Scientist: An arginine stands on a strand of our target, a bacterial DUF1579 domain-containing protein, beside a patch of hydrophobic side chains. A 64-residue minibinder lays two helices against this site.

The target sequence is: MPLPPDANAPSDFDFIIGDWLVKHKRLNARLAGCTEWTEFEGRTSTMKILGGFGNLEDNLLHFPEGAFRAAAMRSYCPTSGTWSIWWLDGRNPTALDTPVVGRFADHVGLFFADDFLDGQPIKVRFIWTARPGAHPRWEQAFSSDQGQTWETNWEMEFIPVGGGEG

The starting binder is: SVADFKLDVFLLSQAQELRAELVAEYGEDGNPARLAGLDRLMDELRRLIREFQATPEYRRAFLQ

In silico complex, binder last:
């Protein structure tokens, strides 16, 4: 039984609520000059939490080397007007990733975090693009030079699974 | 806050760069809705930056 939503909940991520077939494209090696990409499919199921001030996305990812599960949690701070997004890889369930923090305006969300790749300091960038009438898209990029240059290393396209918006 | 301001300045810089890259690759008409979304985000970021710059907190942190 769903809990009642709050009247003042943000609508920024409403486009991603529901069930999706996800087309993934992922760079084979990151920050290594790699030009080879692997494509695979996944599924997501995303529901509102925190009365609509957050959402929880359950993932099944069919990596070529083996399927795994993950979760994304997003929450909105009304004081700052920012979203935070955490990722939890089910293969390493005690290691919650550093959240990316950013803003959504209209159809575009832009988010950043400082993090590490193999001990090397990096910046992480998410871009969400959520146009009415188009499939939602997400992309991730890393920078090893403090945001001066970026290498996109993962893209997702979200395709609605039948059953309508209900 | 000073942390929110620093994030907004960085976000604005990155949104501007991304917009320029999309235009250079696809033209103004190649991704019109994505450019419109970025323009709205940049406008909101500019507003937030100006609002903070008018506060005593900004003056204490960045002006002497």
């Amino acid at each position: 039984m769903p809990l009642p939503p709050d009247a003042n909940a943000p609508s920024d991520f409403d486009f991603i609520i529901g069930d999706w077939l996800v087309k993934h494209k992922r760079l084979n090696a990151r920050l290594a000059g790699c030009t080879e990409w692997t494509e695979f499919e996944g599924r997501t199921s995303t529901m509102k939490i925190l009365g609509g001030f957050g959402n929880l996305e359950d993932n099944l990812l069919h990596f070529p080397e083996g399927a795994f599960r993950a979760a994304a949690m997003r929450s909105y701070c009304p004081t700052s007007g920012t979203w935070s997004i955490w990722w939890l890889d089910g293969r390493n369930p005690t290691a919650l990733d550093t959240p990316v923090v950013g803003r959504f305006a209209d159809h575009v969300g832009l988010f950043f975090a400082d993090d590490f790749l193999d001990g090397q300091p990096i910046k992480v960038r998410f871009i969400w693009t959520a146009r009415p009438g188009a499939h939602p898209r997400w992309e991730q990029a890393f920078s090893s030079d403090q945001g001066q240059t970026w290498e996109t290393n993962w893209e997702m396209e979200f395709i609605p699974v039948g059953g309508g918006e209900g | 806050s000073v942390a929110d301001f620093k994030l907004d300045v960085f976000l604005l810089s990155q949104a501007q760069e991304l917009r320029a890259e999309l235009v250079a690759e696809y033209g103004e008409d190649g991704n019109p809705a994505r450019l419109a979304g970025l323009d709205r985000l940049m406008d909101e970021l500019r507003r937030l930056i100006r609002e903070f710059q008018a506060t005593p907190e900004y003056r204490r942190a960045f002006l002497q």

How do they meet?

Colleague: Every structure and binding outcome here comes from computation, not measurement. The arginine is the target's R103, and the patch includes its V108, L110 and F112. Binder helix 1 runs past R103 toward target W150, while helix 2 reaches target D106 and R131. Each candidate is compared with the reference, the best design so far.

Scientist: What does A15F do? The binder's alanine, on helix 1, only grazes target L110.

Colleague: It is predicted to be deleterious. No reliable binding arrangement emerges, perhaps because the ring lacks room.

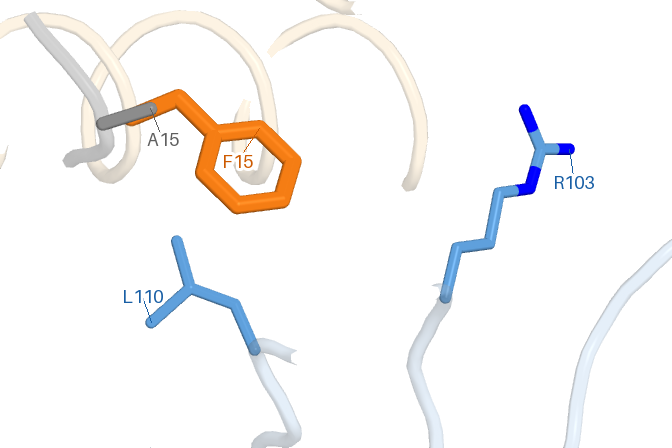
A15F near target R103 and L110, with the old side chain gray, the new one orange and target residues blue. Only one of the repeated predictions is pictured each time, with dashes for its possible hydrogen bonds; only those that persist from model to model count as bonds in the text.

Scientist: And L41E? That helix 2 leucine rests against target R103, A105 and L110.

Colleague: This is predicted to be damaging, and the binder's placement is uncertain. Partly burying a charge probably costs more than any attraction to R103 repays.

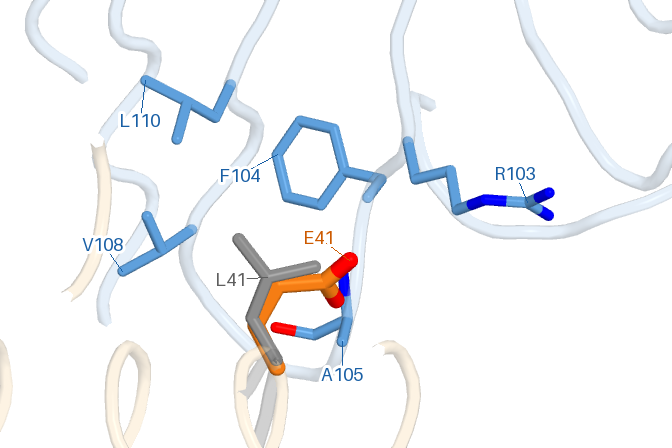
L41E overlaid on the reference pose, near target R103, A105 and L110.

Scientist: On helix 1, D8 forms a salt bridge with target R103. What about D8M?

Colleague: The mutation is predicted to be deleterious. Its new contacts are unresolved, but methionine cannot pair charges with arginine, which is the likely cost.

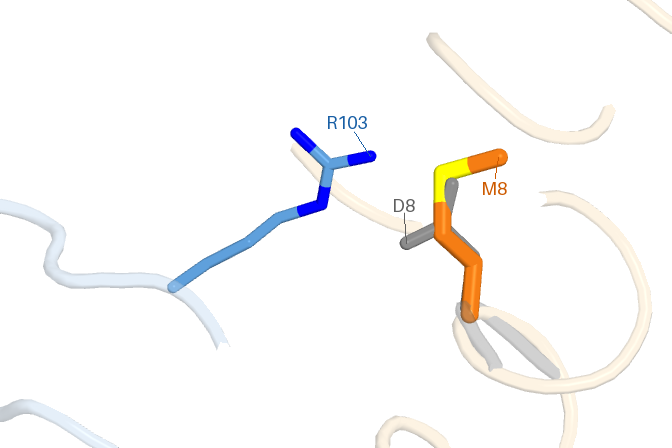
D8M overlaid on the reference pose, beside target R103.

Scientist: G37V changes a helix 2 glycine that brushes target A105, H107 and V108. How does it fare?

Colleague: It is predicted to be damaging, with no convincing docked position. A branched side chain so near the backbone may hold the helix off the target.

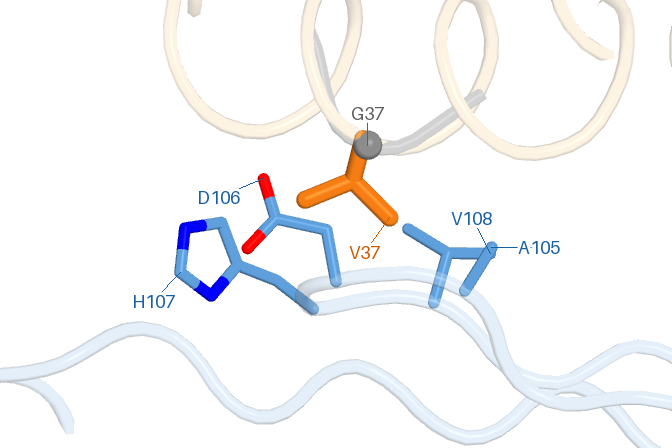
G37V overlaid on the reference pose, near target A105, D106, H107 and V108.

Scientist: What of L11K, where the helix 1 leucine sits against target R103, L110 and F112?

Colleague: That candidate has no dependable pose, and the mutation is predicted to be deleterious. A positive charge probably suits neither the hydrophobic patch nor the arginine.

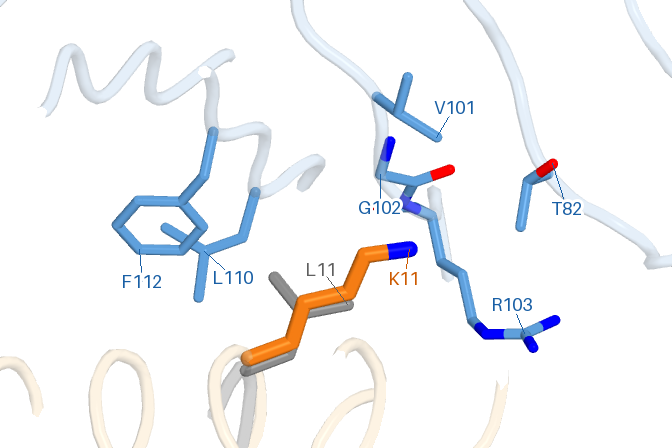
L11K overlaid on the reference pose, near target R103, L110 and F112.

Scientist: One candidate combines L7Y, Q14M and E17H on helix 1. L7 contacts target V101, and E17 skims target G147 and Q148. Q14 lies against target F112 and W150, hydrogen bonding to W150 and the G147 backbone. What happens?

Colleague: The combination is predicted to be damaging, and its geometry is unclear. Losing the glutamine's hydrogen bonds is a plausible cause, though no mutation is isolated.

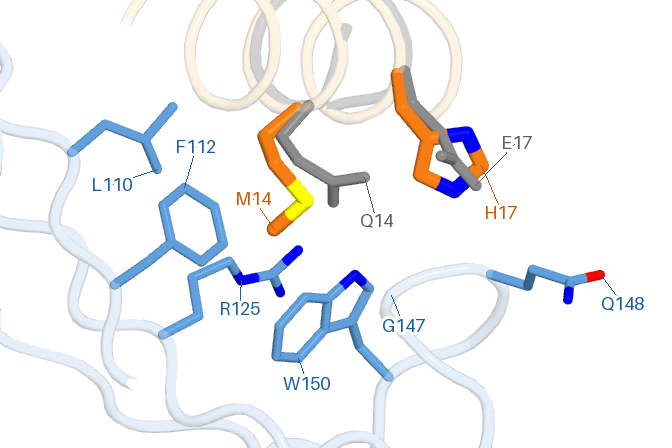
Q14M and E17H overlaid on the reference pose, near target F112, G147, Q148 and W150.

Scientist: What about F10Q, Q14W and R40H? Besides that same glutamine, these replace helix 1's F10, against target F112 and K123, and helix 2's R40, salt-bridged to target D106.

Colleague: Together they are predicted to be deleterious, leaving the binder without a clear seat. Lost aromatic packing, altered hydrogen bonding or the missing charge pair could each contribute.

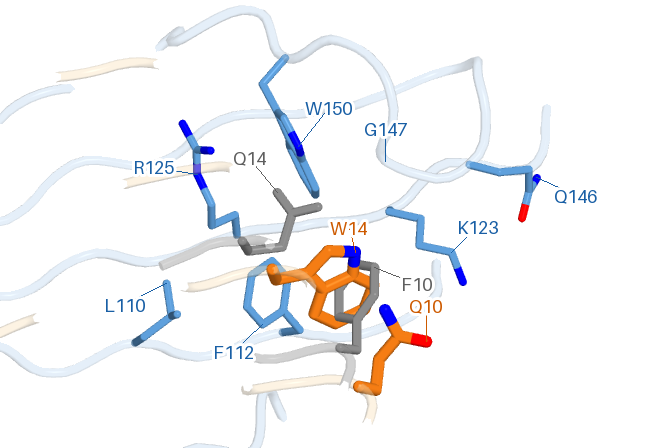
Q14W and F10Q near target F112, K123, G147 and W150.

Scientist: And D4N, at a helix 1 aspartate that only just reaches target S80?

Colleague: It is predicted to be neutral, so the starting design remains the reference. Asparagine keeps the same faint contact, suggesting that this charge matters little.

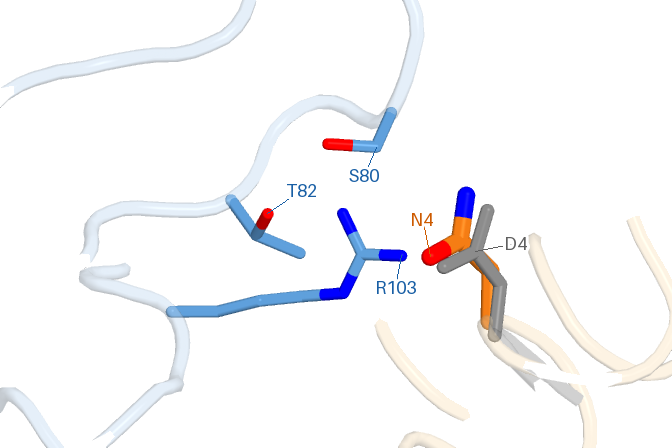
D4N near target S80, T82 and R103.

Scientist: Returning to the leucine against target R103, L110 and F112, what does L11M do?

Colleague: It is predicted to be strongly beneficial, and this candidate becomes the reference. Methionine keeps those contacts and adds target G102. Its flexible chain may follow the surface better than leucine does, without bringing lysine's charge.

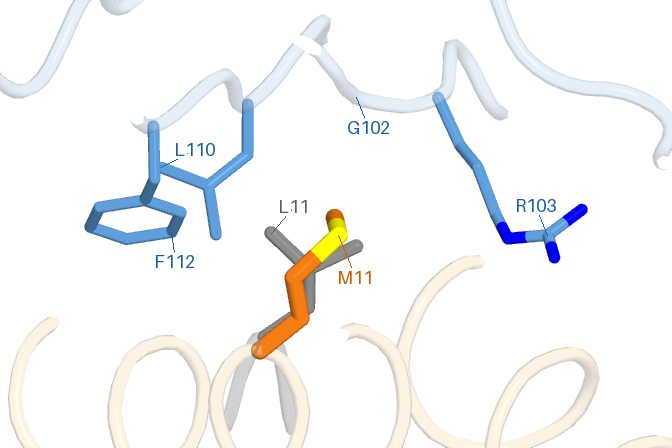
L11M near target G102, R103, L110 and F112.

Scientist: On helix 2, L48 leans on target R103. How does L48D compare?

Colleague: It is predicted to be tolerated, with no real gain, and is not carried forward. The aspartate forms a salt bridge with R103, while binder R34, R40 and L41 gain packing against target V108, A105 and R103, respectively. These may simply offset losing the leucine.

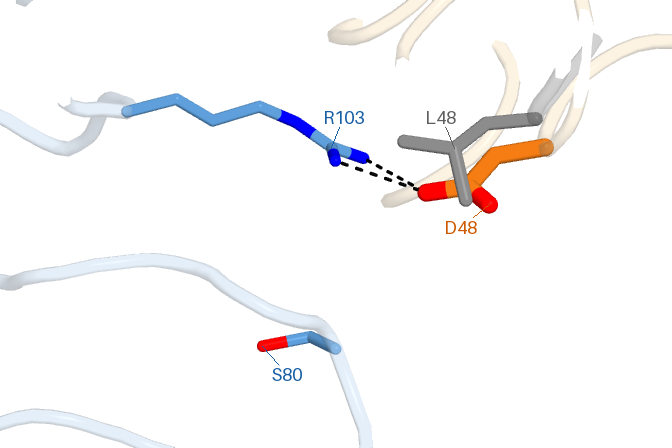
L48D near target S80 and R103.

Scientist: Consider L18M, G37E and L45F. Helix 1's L18 contacts target I127. On helix 2, G37 now grazes target A105, D106 and V108, and L45 brushes target R103. What is the result?

Colleague: The set is predicted to be severely damaging, with no trustworthy pose. Glutamate may crowd position 37, but the other mutations could share the blame.

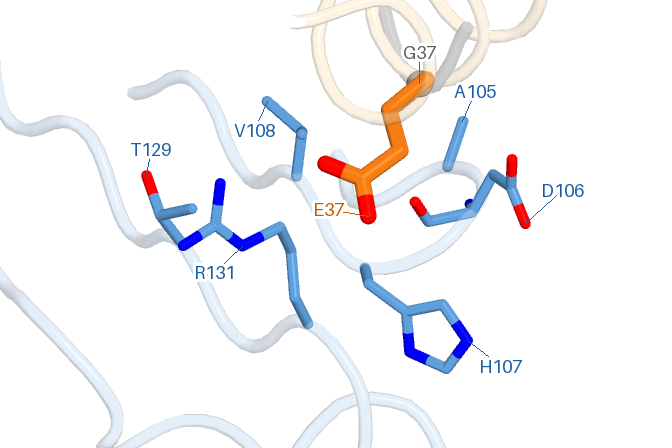
G37E overlaid on the reference pose, near target A105, D106, H107 and V108.

Scientist: And G37M alone, at that lightly touching glycine?

Colleague: It is predicted to be strongly deleterious. Methionine does lie against target H107, V108 and R131, so the contacts don't explain the loss. Its bulk might disturb how the helix sits.

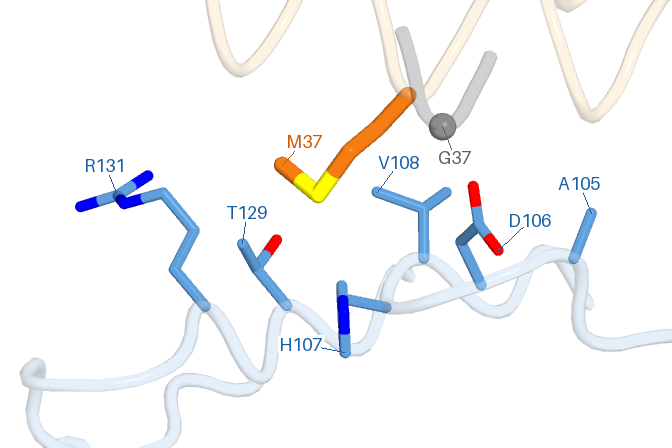
G37M near target H107, V108 and R131.

Scientist: How about A33D, R34I and E44D on helix 2? A33 contacts target R131, R34 meets target T129 and salt-bridges target E139, and E44 has no consistent partner.

Colleague: This trio is predicted to be advantageous and joins L11M in the reference. D33 still contacts R131, while I34 loses the salt bridge and nestles against T129 and R131. D44 grazes target A105, where binder R40 also gains packing. Less positive charge near R131 may help, but no single mutation can take the credit.

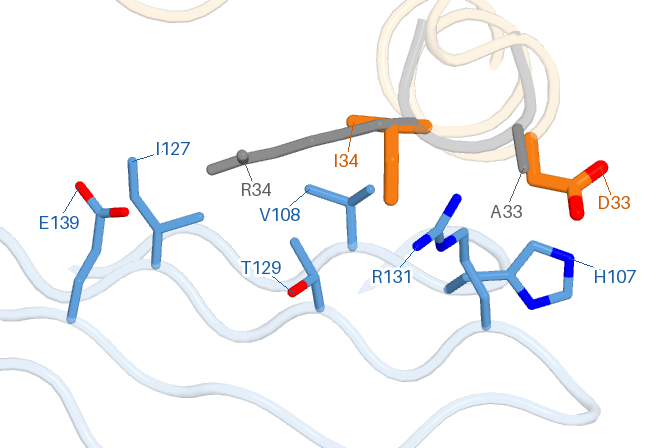
R34I and A33D near target T129, R131 and E139.

Scientist: What follows from F10I, I34E and L48D? F10 touches target F112 and K123, I34 touches target T129 and R131, and L48 touches target R103.

Colleague: They are predicted to be severely damaging, and the binding arrangement is unresolved. Since L48D alone is neutral in an earlier reference, suspicion falls on the lost ring, the charge at 34, or both.

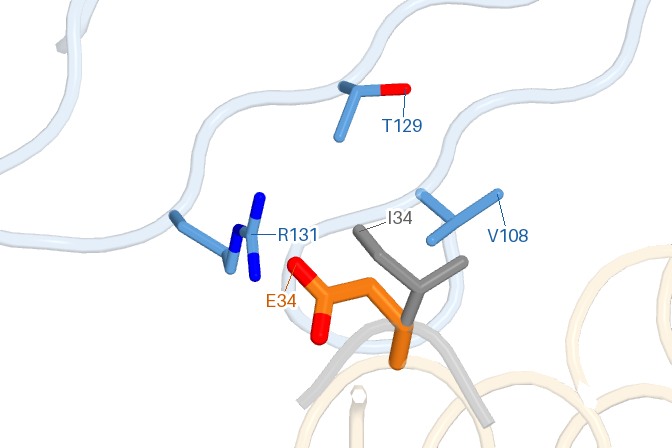
I34E near target V108, T129 and R131.

Scientist: And I34V, shortening that isoleucine beside target T129 and R131?

Colleague: The change is predicted to be neutral, so isoleucine stays. Valine keeps R131 and exchanges T129 for target V108, apparently an even trade.

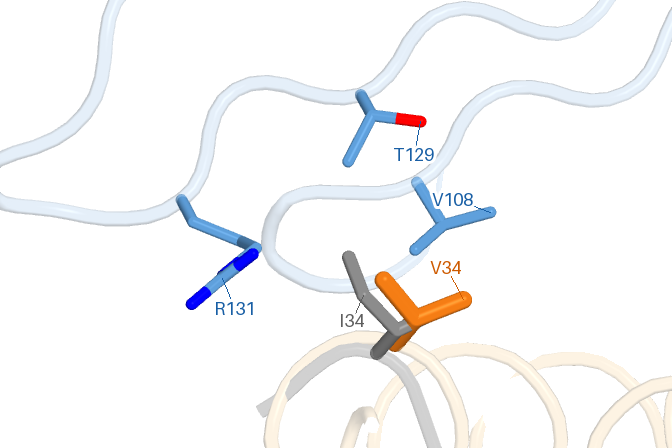
I34V near target V108, T129 and R131.

Scientist: Helix 1's E17 has no lasting target contact in this reference. What does E17H do alone?

Colleague: It is predicted to be tolerated, leaving the reference unchanged. Histidine only skims target Q148, probably too lightly to matter.

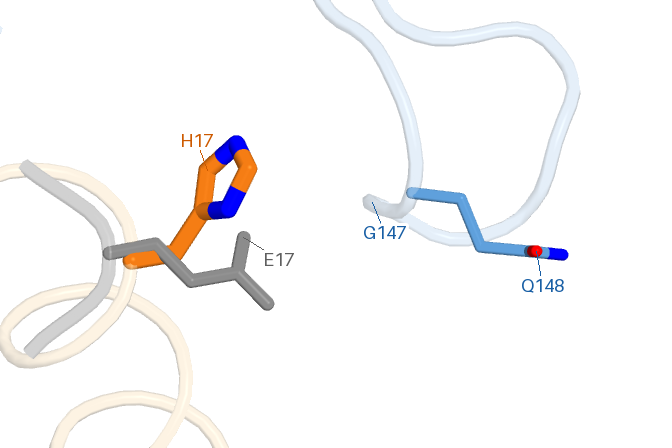
E17H near target G147 and Q148.

Scientist: What about G37S, with the glycine now brushing target A105 and V108?

Colleague: It is predicted to be beneficial and is kept. Serine fits against target H107 and V108 and hydrogen bonds to the H107 backbone. It seems small enough for a space that valine and methionine may overfill, and its hydroxyl finds a partner there.

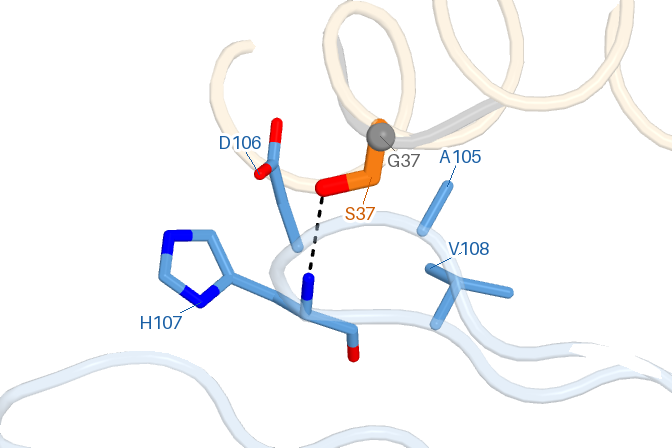
G37S near target A105, D106, H107 and V108.

Scientist: Which design is best overall?

Colleague: That candidate, carrying L11M, A33D, R34I, G37S and E44D. Together these are predicted to be strongly advantageous over the start, and the interface is modelled with confidence.

Its sequence is: SVADFKLDVFMLSQAQELRAELVAEYGEDGNPDILASLDRLMDDLRRLIREFQATPEYRRAFLQ

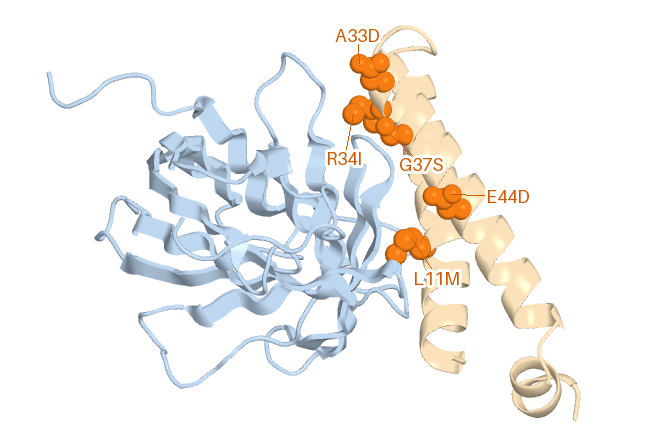
The final complex, with the target pale blue, the binder pale orange and side chains that differ from the start as orange spheres.

Scientist: So what does this target want from a binder?

Colleague: On helix 1, the predictions favor a flexible hydrophobic side chain, methionine, at position 11, covering target G102, R103, L110 and F112, and an acid at position 8 to pair with R103. Binder L7, F10 and L18 extend the packing, and Q14 hydrogen bonds to target G147 and W150, though these four are changed only in combinations.

On helix 2, they favor a small hydrogen-bonding residue, serine, at 37 and a hydrophobic one at 41. Isoleucine or valine serves at 34, and the best design keeps R40 paired with target D106. Binder positions 4, 17 and 48 accept the alternatives tried. The predictions argue against charges in the hydrophobic contacts at 11 and 41, removing the acid at 8, and bulky side chains at 15 or 37.